# Substitutions in a minibinder against 4-oxalocrotonate tautomerase

The target is 4-oxalocrotonate tautomerase.

Target sequence: MDGLDKPGHDDSNREKTMPEITVSMAEGRTDEQKAGMMRDITQALVKNLGVDADAVVIQINEAPLRHKMKGGKTFVERAAAAKK

Starting binder sequence: SESEIFLEPLADVLAVALELFKSGRPKTKAAPLVENDVVVHIHEETDKKNGRRITATVSFPDADDDDDEIDIEIQIN

This is the structural model for those sequences.
């Protein structure tokens, strides 16, 4: 099927919408939990924003508990004290 | 082991945040959302130059304090 040519059509590189999601969280969740979360985020964006799932990019940044500190104690130290 | 934290409620909270974003809600702070022991604070910006950004800070109250927070940033260009 051959339609009319559209004069002046500009093929912009901005025709794609590519949402980028960054999730910052502490370590400790399983790989399955994290993958499930990323899949759920993808579907929420597809459903609510109408974007293509292939356009959604998600990255998880985990913080080791030994790299967080509150009150002069690492979160490892805080967790150990609460557990014991 | 009651210390396990499931991430499934996060999707439900995120869906609510995305609906508010889609409706064009103003930048003013919204009241916290509370569901299944999860607290969410949502902040969004809309900038015609840089696109739209939604930041959601998700807290799990069974932690001793604010130690177990998840920050979700969504950048739509």
């Amino acid at each position: 099927m051959d339609g009319l040519d559209k004069p002046g059509h500009d093929d912009s590189n901005r025709e794609k919408t590519m949402p980028e999601i960054t999730v910052s969280m502490a370590e400790g969740r399983t790989d399955e939990q994290k993958a499930g979360m990323m899949r759920d985020i993808t579907q929420a964006l597809v459903k609510n924003l109408g974007v293509d799932a292939d356009a959604v990019v998600i990255q998880i940044n985990e913080a080791p508990l030994r790299h967080k500190m509150k009150g002069g104690k690492t979160f490892v130290e805080r967790a150990a004290a609460a557990k014991k | 082991s009651e210390s396990e934290i499931f991430l499934e409620p996060l999707a439900d909270v995120l869906a609510v945040a995305l609906e508010l974003f889609k409706s064009g809600r103003p930048k003013t702070k919204a009241a916290p959302l509370v569901e299944n022991d999860v607290v969410v604070h949502i902040h969004e910006e809309t900038d015609k130059k840089n696109g739209r950004r939604i930041t959601a800070t998700v807290s799990f109250p069974d932690a001793d304090d604010d130690d177990d927070e998840i920050d979700i940033e969504i950048q739509i260009n």

Every structure and binding effect described here is computed, and none is measured.

## Trial 1: Q75R

Binder Q75, in the third strand, shares a backbone hydrogen bond with target E20. Should we expect Q75R to boost binding?

No, expect essentially no change. Arginine keeps the backbone bond, which needs no particular side chain, and forms no salt bridge with E20. The starting design remains the parent sequence.

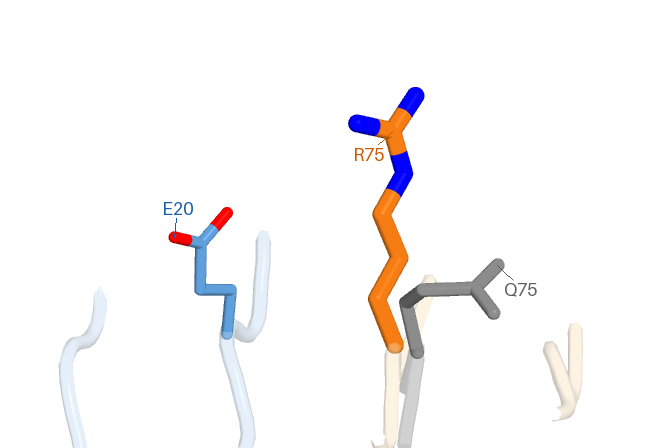
Q75R beside target E20, with the old side chain gray, the new one orange and target residues blue, as in all the close-ups. The close-ups each come from a single predicted structure, whose polar contacts are dashed; only those that persist from model to model count as bonds in the text.

## Trial 2: L7T

L7, in the binder's first helix, rests against target R29, Q33 and M37. Is the L7T variant predicted to bind worse than the parent sequence?

No, they are comparable. Threonine touches target G36 and M37 and hydrogen-bonds to D40, while binder K22 settles against target N48 and L49. The new contacts may offset the lost ones. L7 is retained.

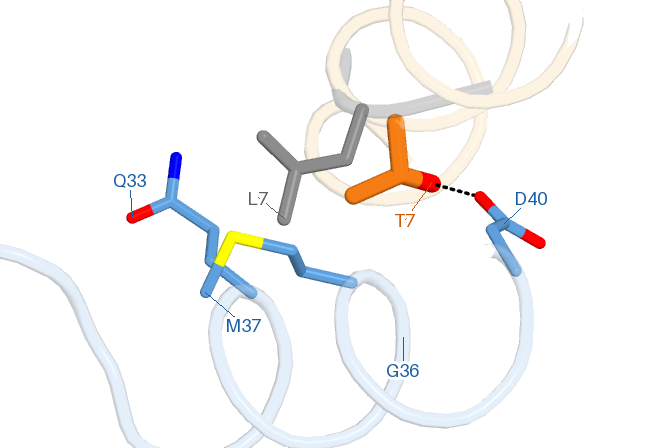
L7T with target Q33, G36, M37 and D40, the old binder overlaid on the new pose.

## Trial 3: L10W

Binder L10, on the same helix, contacts target M37. Does predicted binding get worse or better with L10W?

Most likely neither. Tryptophan also lies against M37, and binder I70 picks up target R29. The large ring reaches no new partner, which may be why its extra surface adds nothing. The parent sequence is unchanged.

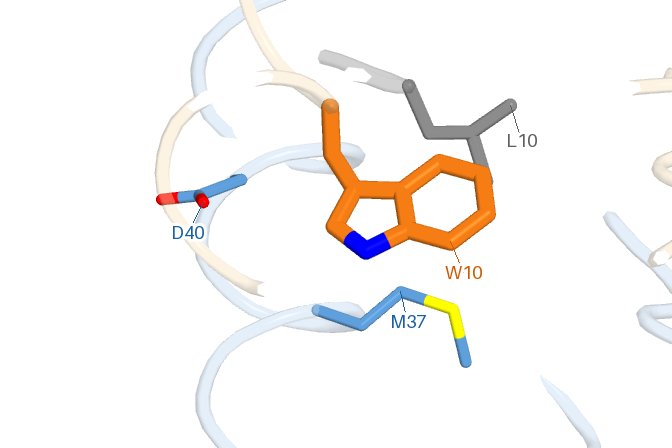
L10W near target M37 and D40.

## Trial 4: I74Y

Binder I74, in the third strand, sits against target I21. Does I74Y weaken binding in the model?

Yes, severely. The variant cannot be placed on the target with confidence, so there are no new contacts to read. A bulky ring with a polar tip probably fits poorly where two aliphatic side chains meet. I74 stays.

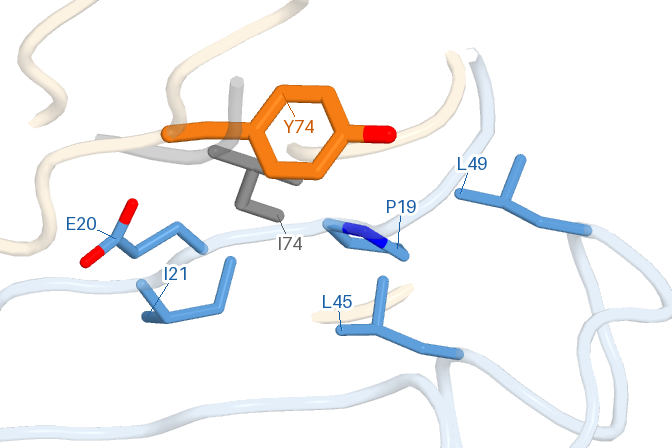
I74Y among target P19, E20, I21, L45 and L49.

## Trial 5: F60N

F60, in the binder's second strand, has no lasting contact with the target. Should we expect F60N to boost binding?

Yes, a boost is predicted. Asparagine also stays off the target, but binder D67 gains packing against target R78, and binder I70 against R29. The effect seems indirect, perhaps through how the neighboring loop and strand settle. F60N joins the parent sequence.

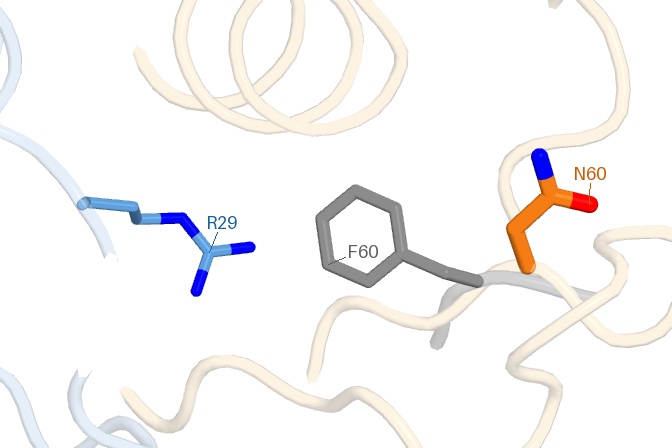
F60N, shown with target R29.

## Trial 6: L18F, D68Y and I74T

Binder L18 touched target A44, L45 and N48 at the start but has no consistent partner in the current parent sequence. Binder D68, in a loop, forms a salt bridge with target R29, and I74 meets target I21. Is a variant with L18F, D68Y and I74T predicted to bind worse?

Yes, far worse, and no reliable pose emerges. Tyrosine removes the charge facing R29, and threonine offers I21 less nonpolar surface. Either could matter, as could L18F, but their effects cannot be separated. None is kept.

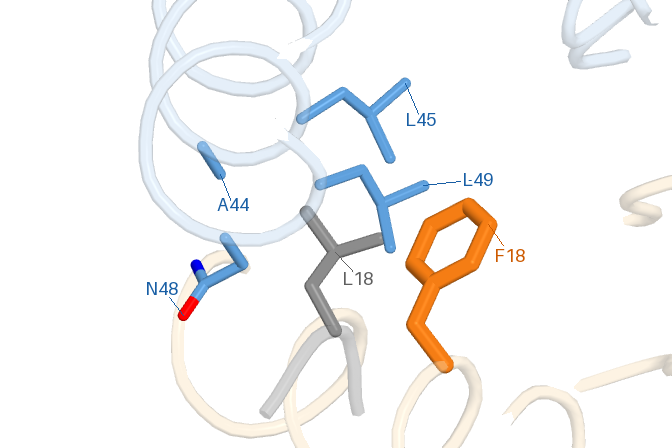
L18F near target A44, L45, N48 and L49.

## Trial 7: L7M, I70A and D71E

Binder L7 no longer contacts the target consistently. In the third strand, I70 leans on target R29 and D71 pairs its backbone with target S24. Does predicted binding get worse or better with L7M, I70A and D71E?

Much worse, most likely. M7 finds no partner and E71 keeps the backbone bond, while A70 loses R29 and only grazes S24 and M25. Lost packing at position 70 is a plausible cause, though it is not tested alone. All three are dropped.

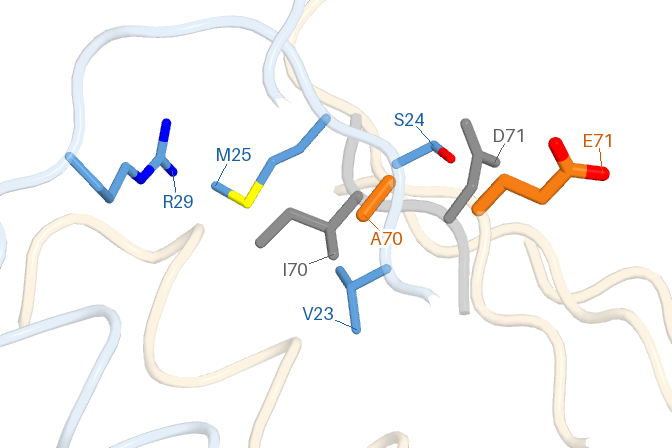
D71E and I70A with target V23, S24, M25 and R29.

## Trial 8: L18I

In the parent sequence, binder L18 makes no persistent target contact. Does L18I weaken binding in the model?

No, binding looks unaffected. Isoleucine makes no such contact either, and exchanging similar nonpolar side chains outside the interface probably alters little. L18 remains.

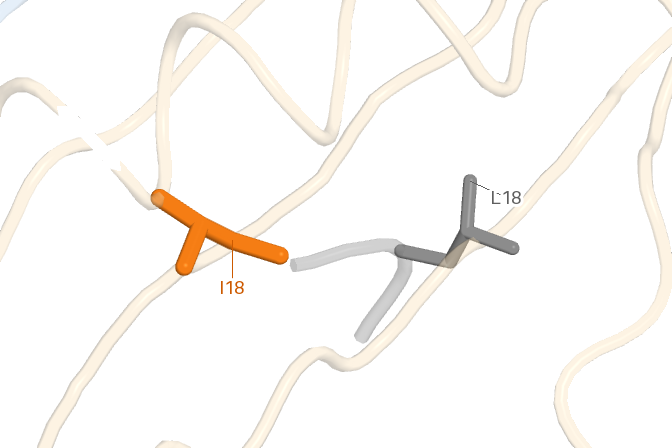
L18I, with the old binder overlaid on the new pose and no target residue close enough to draw.

## Trial 9: I74Q

Binder I74 still faces target I21. Should we expect I74Q to boost binding?

No, expect a steep decline, with no trustworthy pose. Glutamine would bring a polar amide to a nonpolar contact. Together with the tyrosine and threonine variants, this suggests that the site needs a fully nonpolar side chain of about isoleucine's size. The substitution is discarded.

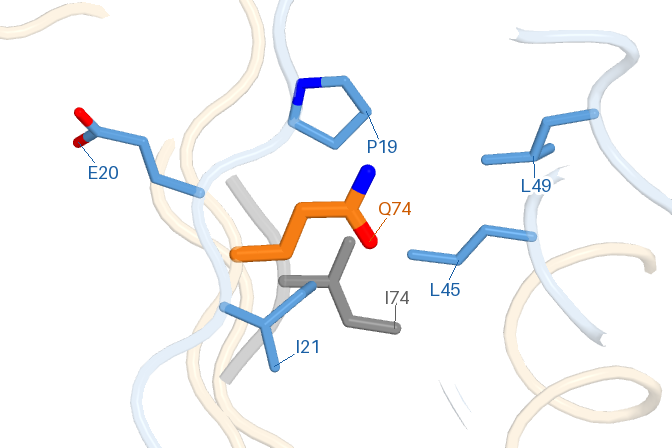
I74Q among target P19, E20, I21, L45 and L49.

## Trial 10: L20F

L20, in the binder's first helix, has no regular partner on the target. Is the L20F variant predicted to bind worse than the parent sequence?

No, it is better. Phenylalanine nestles against target M25, R29, Q33, K34 and M37, although binder I70 gives up R29. The two methionines and the carbon stems of the polar residues seem to offer a broad surface that an aromatic ring covers better than leucine. L20F is carried forward.

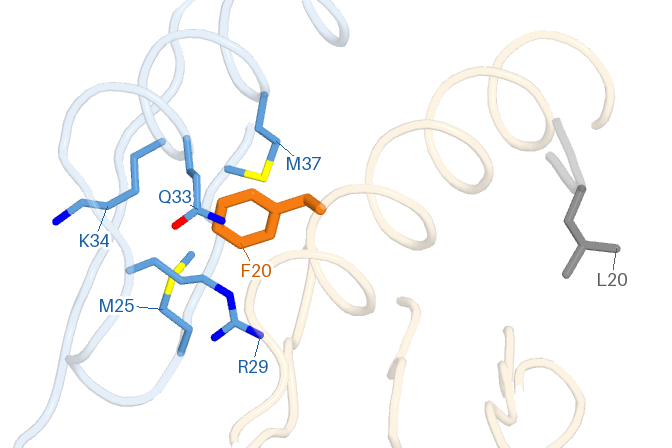
L20F with target M25, R29, Q33, K34 and M37, the old binder overlaid on the new pose.

## Trial 11: F20E

Binder F20 now occupies the target patch around M25 and M37. Does predicted binding get worse or better with F20E?

Much worse, most likely. Glutamate does not engage the patch, despite the positive R29 and K34, and the pose shifts. Binder L7 returns to target R29, Q33 and M37, while binder P9 loses target N48 and L49 and binder D12 loses its hydrogen bond to N48. The ring appears to hold the whole helix in position, and F20 is retained.

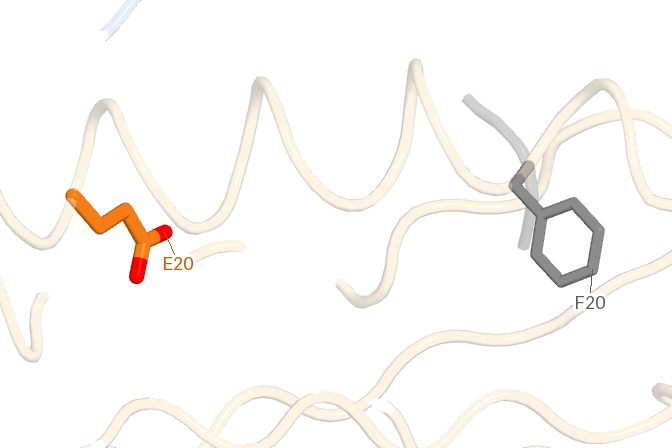
F20E, with the old binder overlaid on the new pose and no target residue within drawing range.

## Trial 12: F6L

F6, early in the binder's first helix, touches target L49. Does F6L weaken binding in the model?

No, binding looks about the same. Leucine loses L49 and binder P9 loses target N48, which suggests that these contacts contribute little. The parent sequence keeps F6.

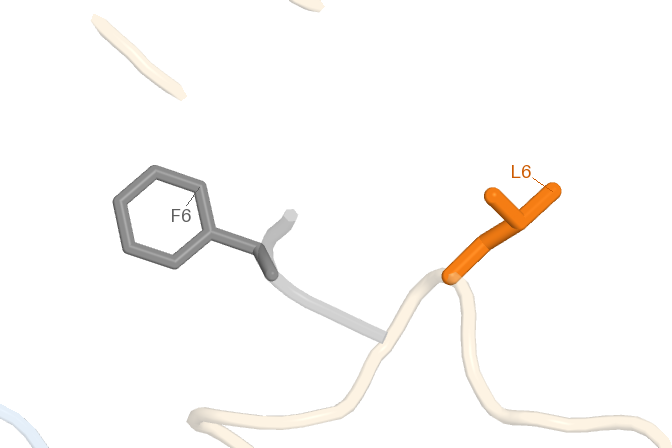
F6L, with the old binder overlaid on the new pose and no target residue near enough to show.

## Trial 13: P9Y, D68N and N77K

Binder P9, in the first helix, contacts target N48 and L49. Binder D68 forms a salt bridge with target R29, and the terminal N77 brushes target K16, T17, M18 and E20. Should we expect P9Y, D68N and N77K together to boost binding?

Yes, a boost is predicted. Y9 keeps both of proline's partners and adds target L45. N68 trades the salt bridge for a hydrogen bond to target K68, and K77 only skims T17. Elsewhere, binder R25, P26 and D66 gain contacts with target E27, T30 and A26, respectively, while binder I72 loses target V23.

Tyrosine may help by covering more nonpolar surface and suiting a helix better than proline, but no single substitution can be credited. All three enter the parent sequence.

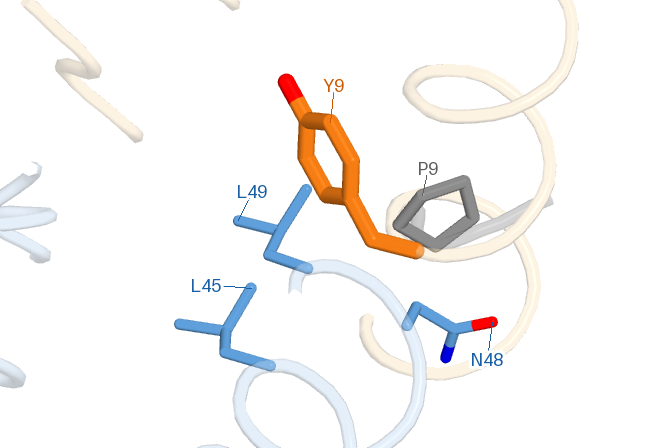
P9Y with target L45, N48 and L49.

## Trial 14: F20L, E69A and E73V

Binder F20 fills the patch around target M25 and M37. In the third strand, E69 lightly touches target S24, M25 and K68, and E73 pairs its backbone with target T22. Is a variant with F20L, E69A and E73V predicted to bind worse?

Yes, far worse. A69 still grazes S24 and M25 and V73 keeps the backbone bond, but L20 loses the patch. The pose shifts, so that binder L7, L10 and L14 meet the target while Y9 comes away. Trial 10 makes the missing ring the likeliest cause, though the other substitutions may contribute. None is adopted.

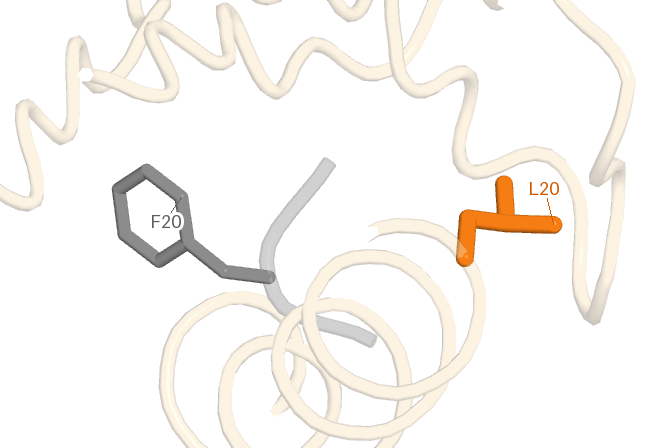
F20L, with the old binder overlaid on the new pose and no target residue close enough to draw.

## Trial 15: D12H

Binder D12, in the first helix, forms a salt bridge with target K47 and a hydrogen bond with N48. Does predicted binding get worse or better with D12H?

Much worse, most likely. Histidine lies against N48 and L49 but makes neither polar bond. Binder E8 and Y9 gain other contacts, while Y9 loses N48 and binder F21 loses its backbone bond to target R29. The added packing apparently cannot replace a well-placed negative charge, and D12 stays.

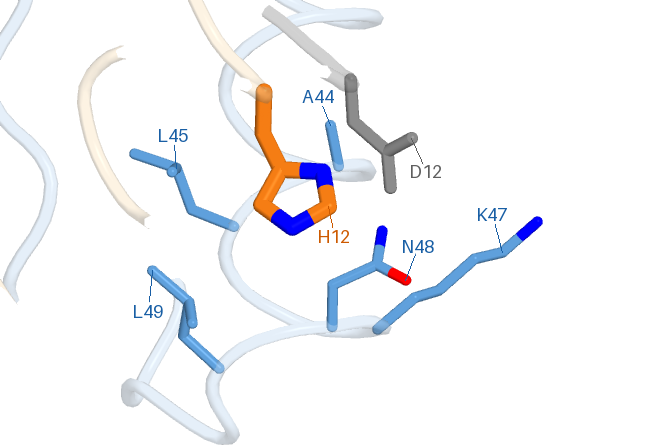
D12H with target A44, L45, K47, N48 and L49.

## Trial 16: Q75L

Binder Q75 still pairs with the backbone of target E20. Does Q75L weaken binding in the model?

No, binding looks unaffected. Leucine preserves the bond, as arginine did, so this position seems to contribute mainly through its backbone. The parent sequence is unchanged.

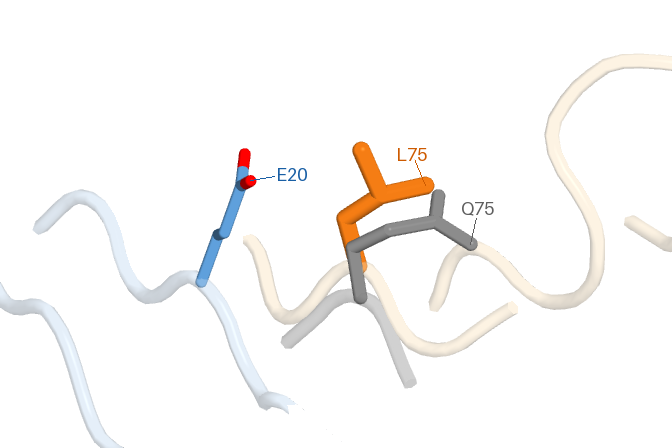
Q75L beside target E20.

## Trial 17: D71K

Binder D71 shares a backbone hydrogen bond with target S24. Should we expect the charge reversal D71K to boost binding?

No, expect little change. The bond survives, binder I72 regains target V23, and binder V13 loses target L45. Charge seems unimportant here, which also makes D71E an unlikely cause of the decline in trial 7. D71 is kept.

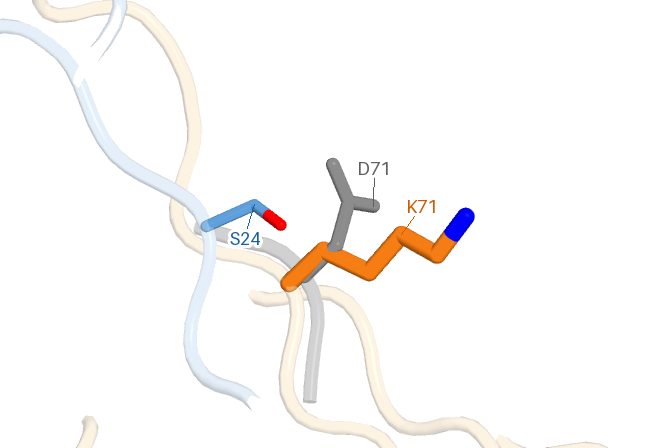
D71K beside target S24.

## Trial 18: V16R

Binder V16, in the first helix, fits against target M37, D40 and I41. Is the V16R variant predicted to bind worse than the parent sequence?

Yes, far worse. Arginine makes only glancing contact with D40, and the pose shifts. Binder D66 gains a salt bridge with target R78, but D12 loses its bonds to target K47 and N48, and F21 its bond to R29. A long, charged side chain probably cannot fit this close, largely nonpolar junction. V16 remains.

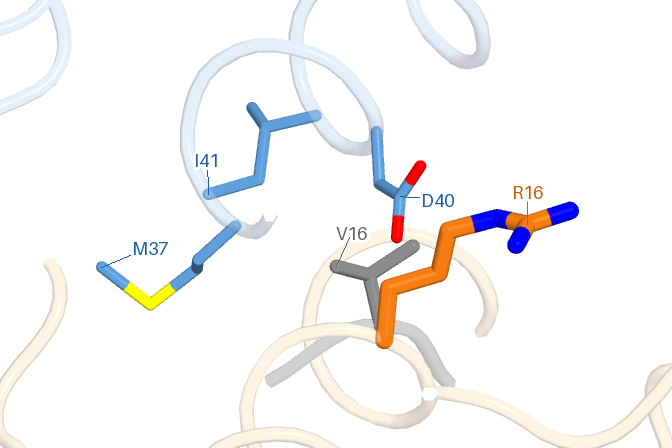
V16R with target M37, D40 and I41.

## Trial 19: E8P, F20A and A63G

Binder E8 brushes target N48, F20 covers the patch around target M25 and M37, and A63, in a loop, grazes target K70. Does predicted binding get worse or better with E8P, F20A and A63G?

Much worse, most likely. P8 only skims target D40, and neither A20 nor G63 holds a contact. The pose shifts, with binder L7 back on target R29, Q33 and M37 and Y9 displaced. This echoes the other losses of F20, though proline could also disturb the helix. None is carried forward.

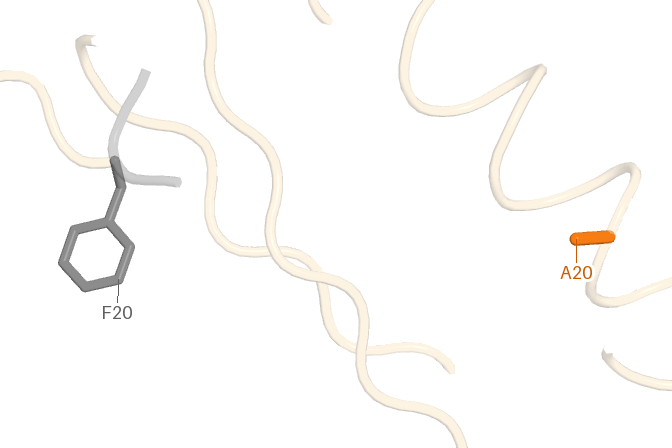
F20A, with the old binder overlaid on the new pose and no target residue within drawing range.

## The best design

The best design carries P9Y, L20F, F60N, D68N and N77K. It is predicted to bind far better than the starting design, and its modelled interface is confident.

Final binder sequence: SESEIFLEYLADVLAVALEFFKSGRPKTKAAPLVENDVVVHIHEETDKKNGRRITATVSNPDADDDDNEIDIEIQIK

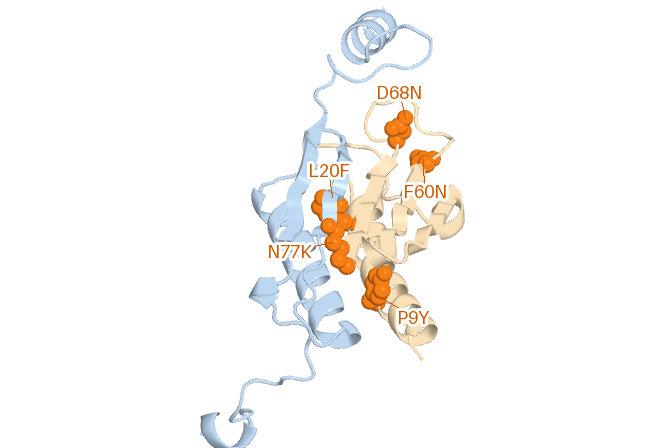
The final complex, with the target pale blue, the binder pale orange and the side chains that differ from the start as orange spheres.

## What does this target want from a binder?

The predictions favor a helix laid along the target's helical face and a strand paired with its E20–S24 edge.

On the helix, they favor an aromatic ring at binder position 20 against target M25 and M37, a compact nonpolar residue at 16 against M37 and I41, and aspartate at 12 for K47 and N48. Binder V13 and Y9 extend the packing to target L45, although Y9 was introduced only in combination.

On the strand, binder positions 71, 73 and 75 supply backbone hydrogen bonds, and 71 and 75 tolerate quite different side chains. Position 74 favors isoleucine against target I21. Away from the interface, asparagine is preferred to phenylalanine at binder position 60.

The models argue against polar or bulky replacements at binder position 74, losing the ring at 20, and losing the acid at 12. They also disfavor a long, charged residue at 16, even with an opposite charge nearby on the target.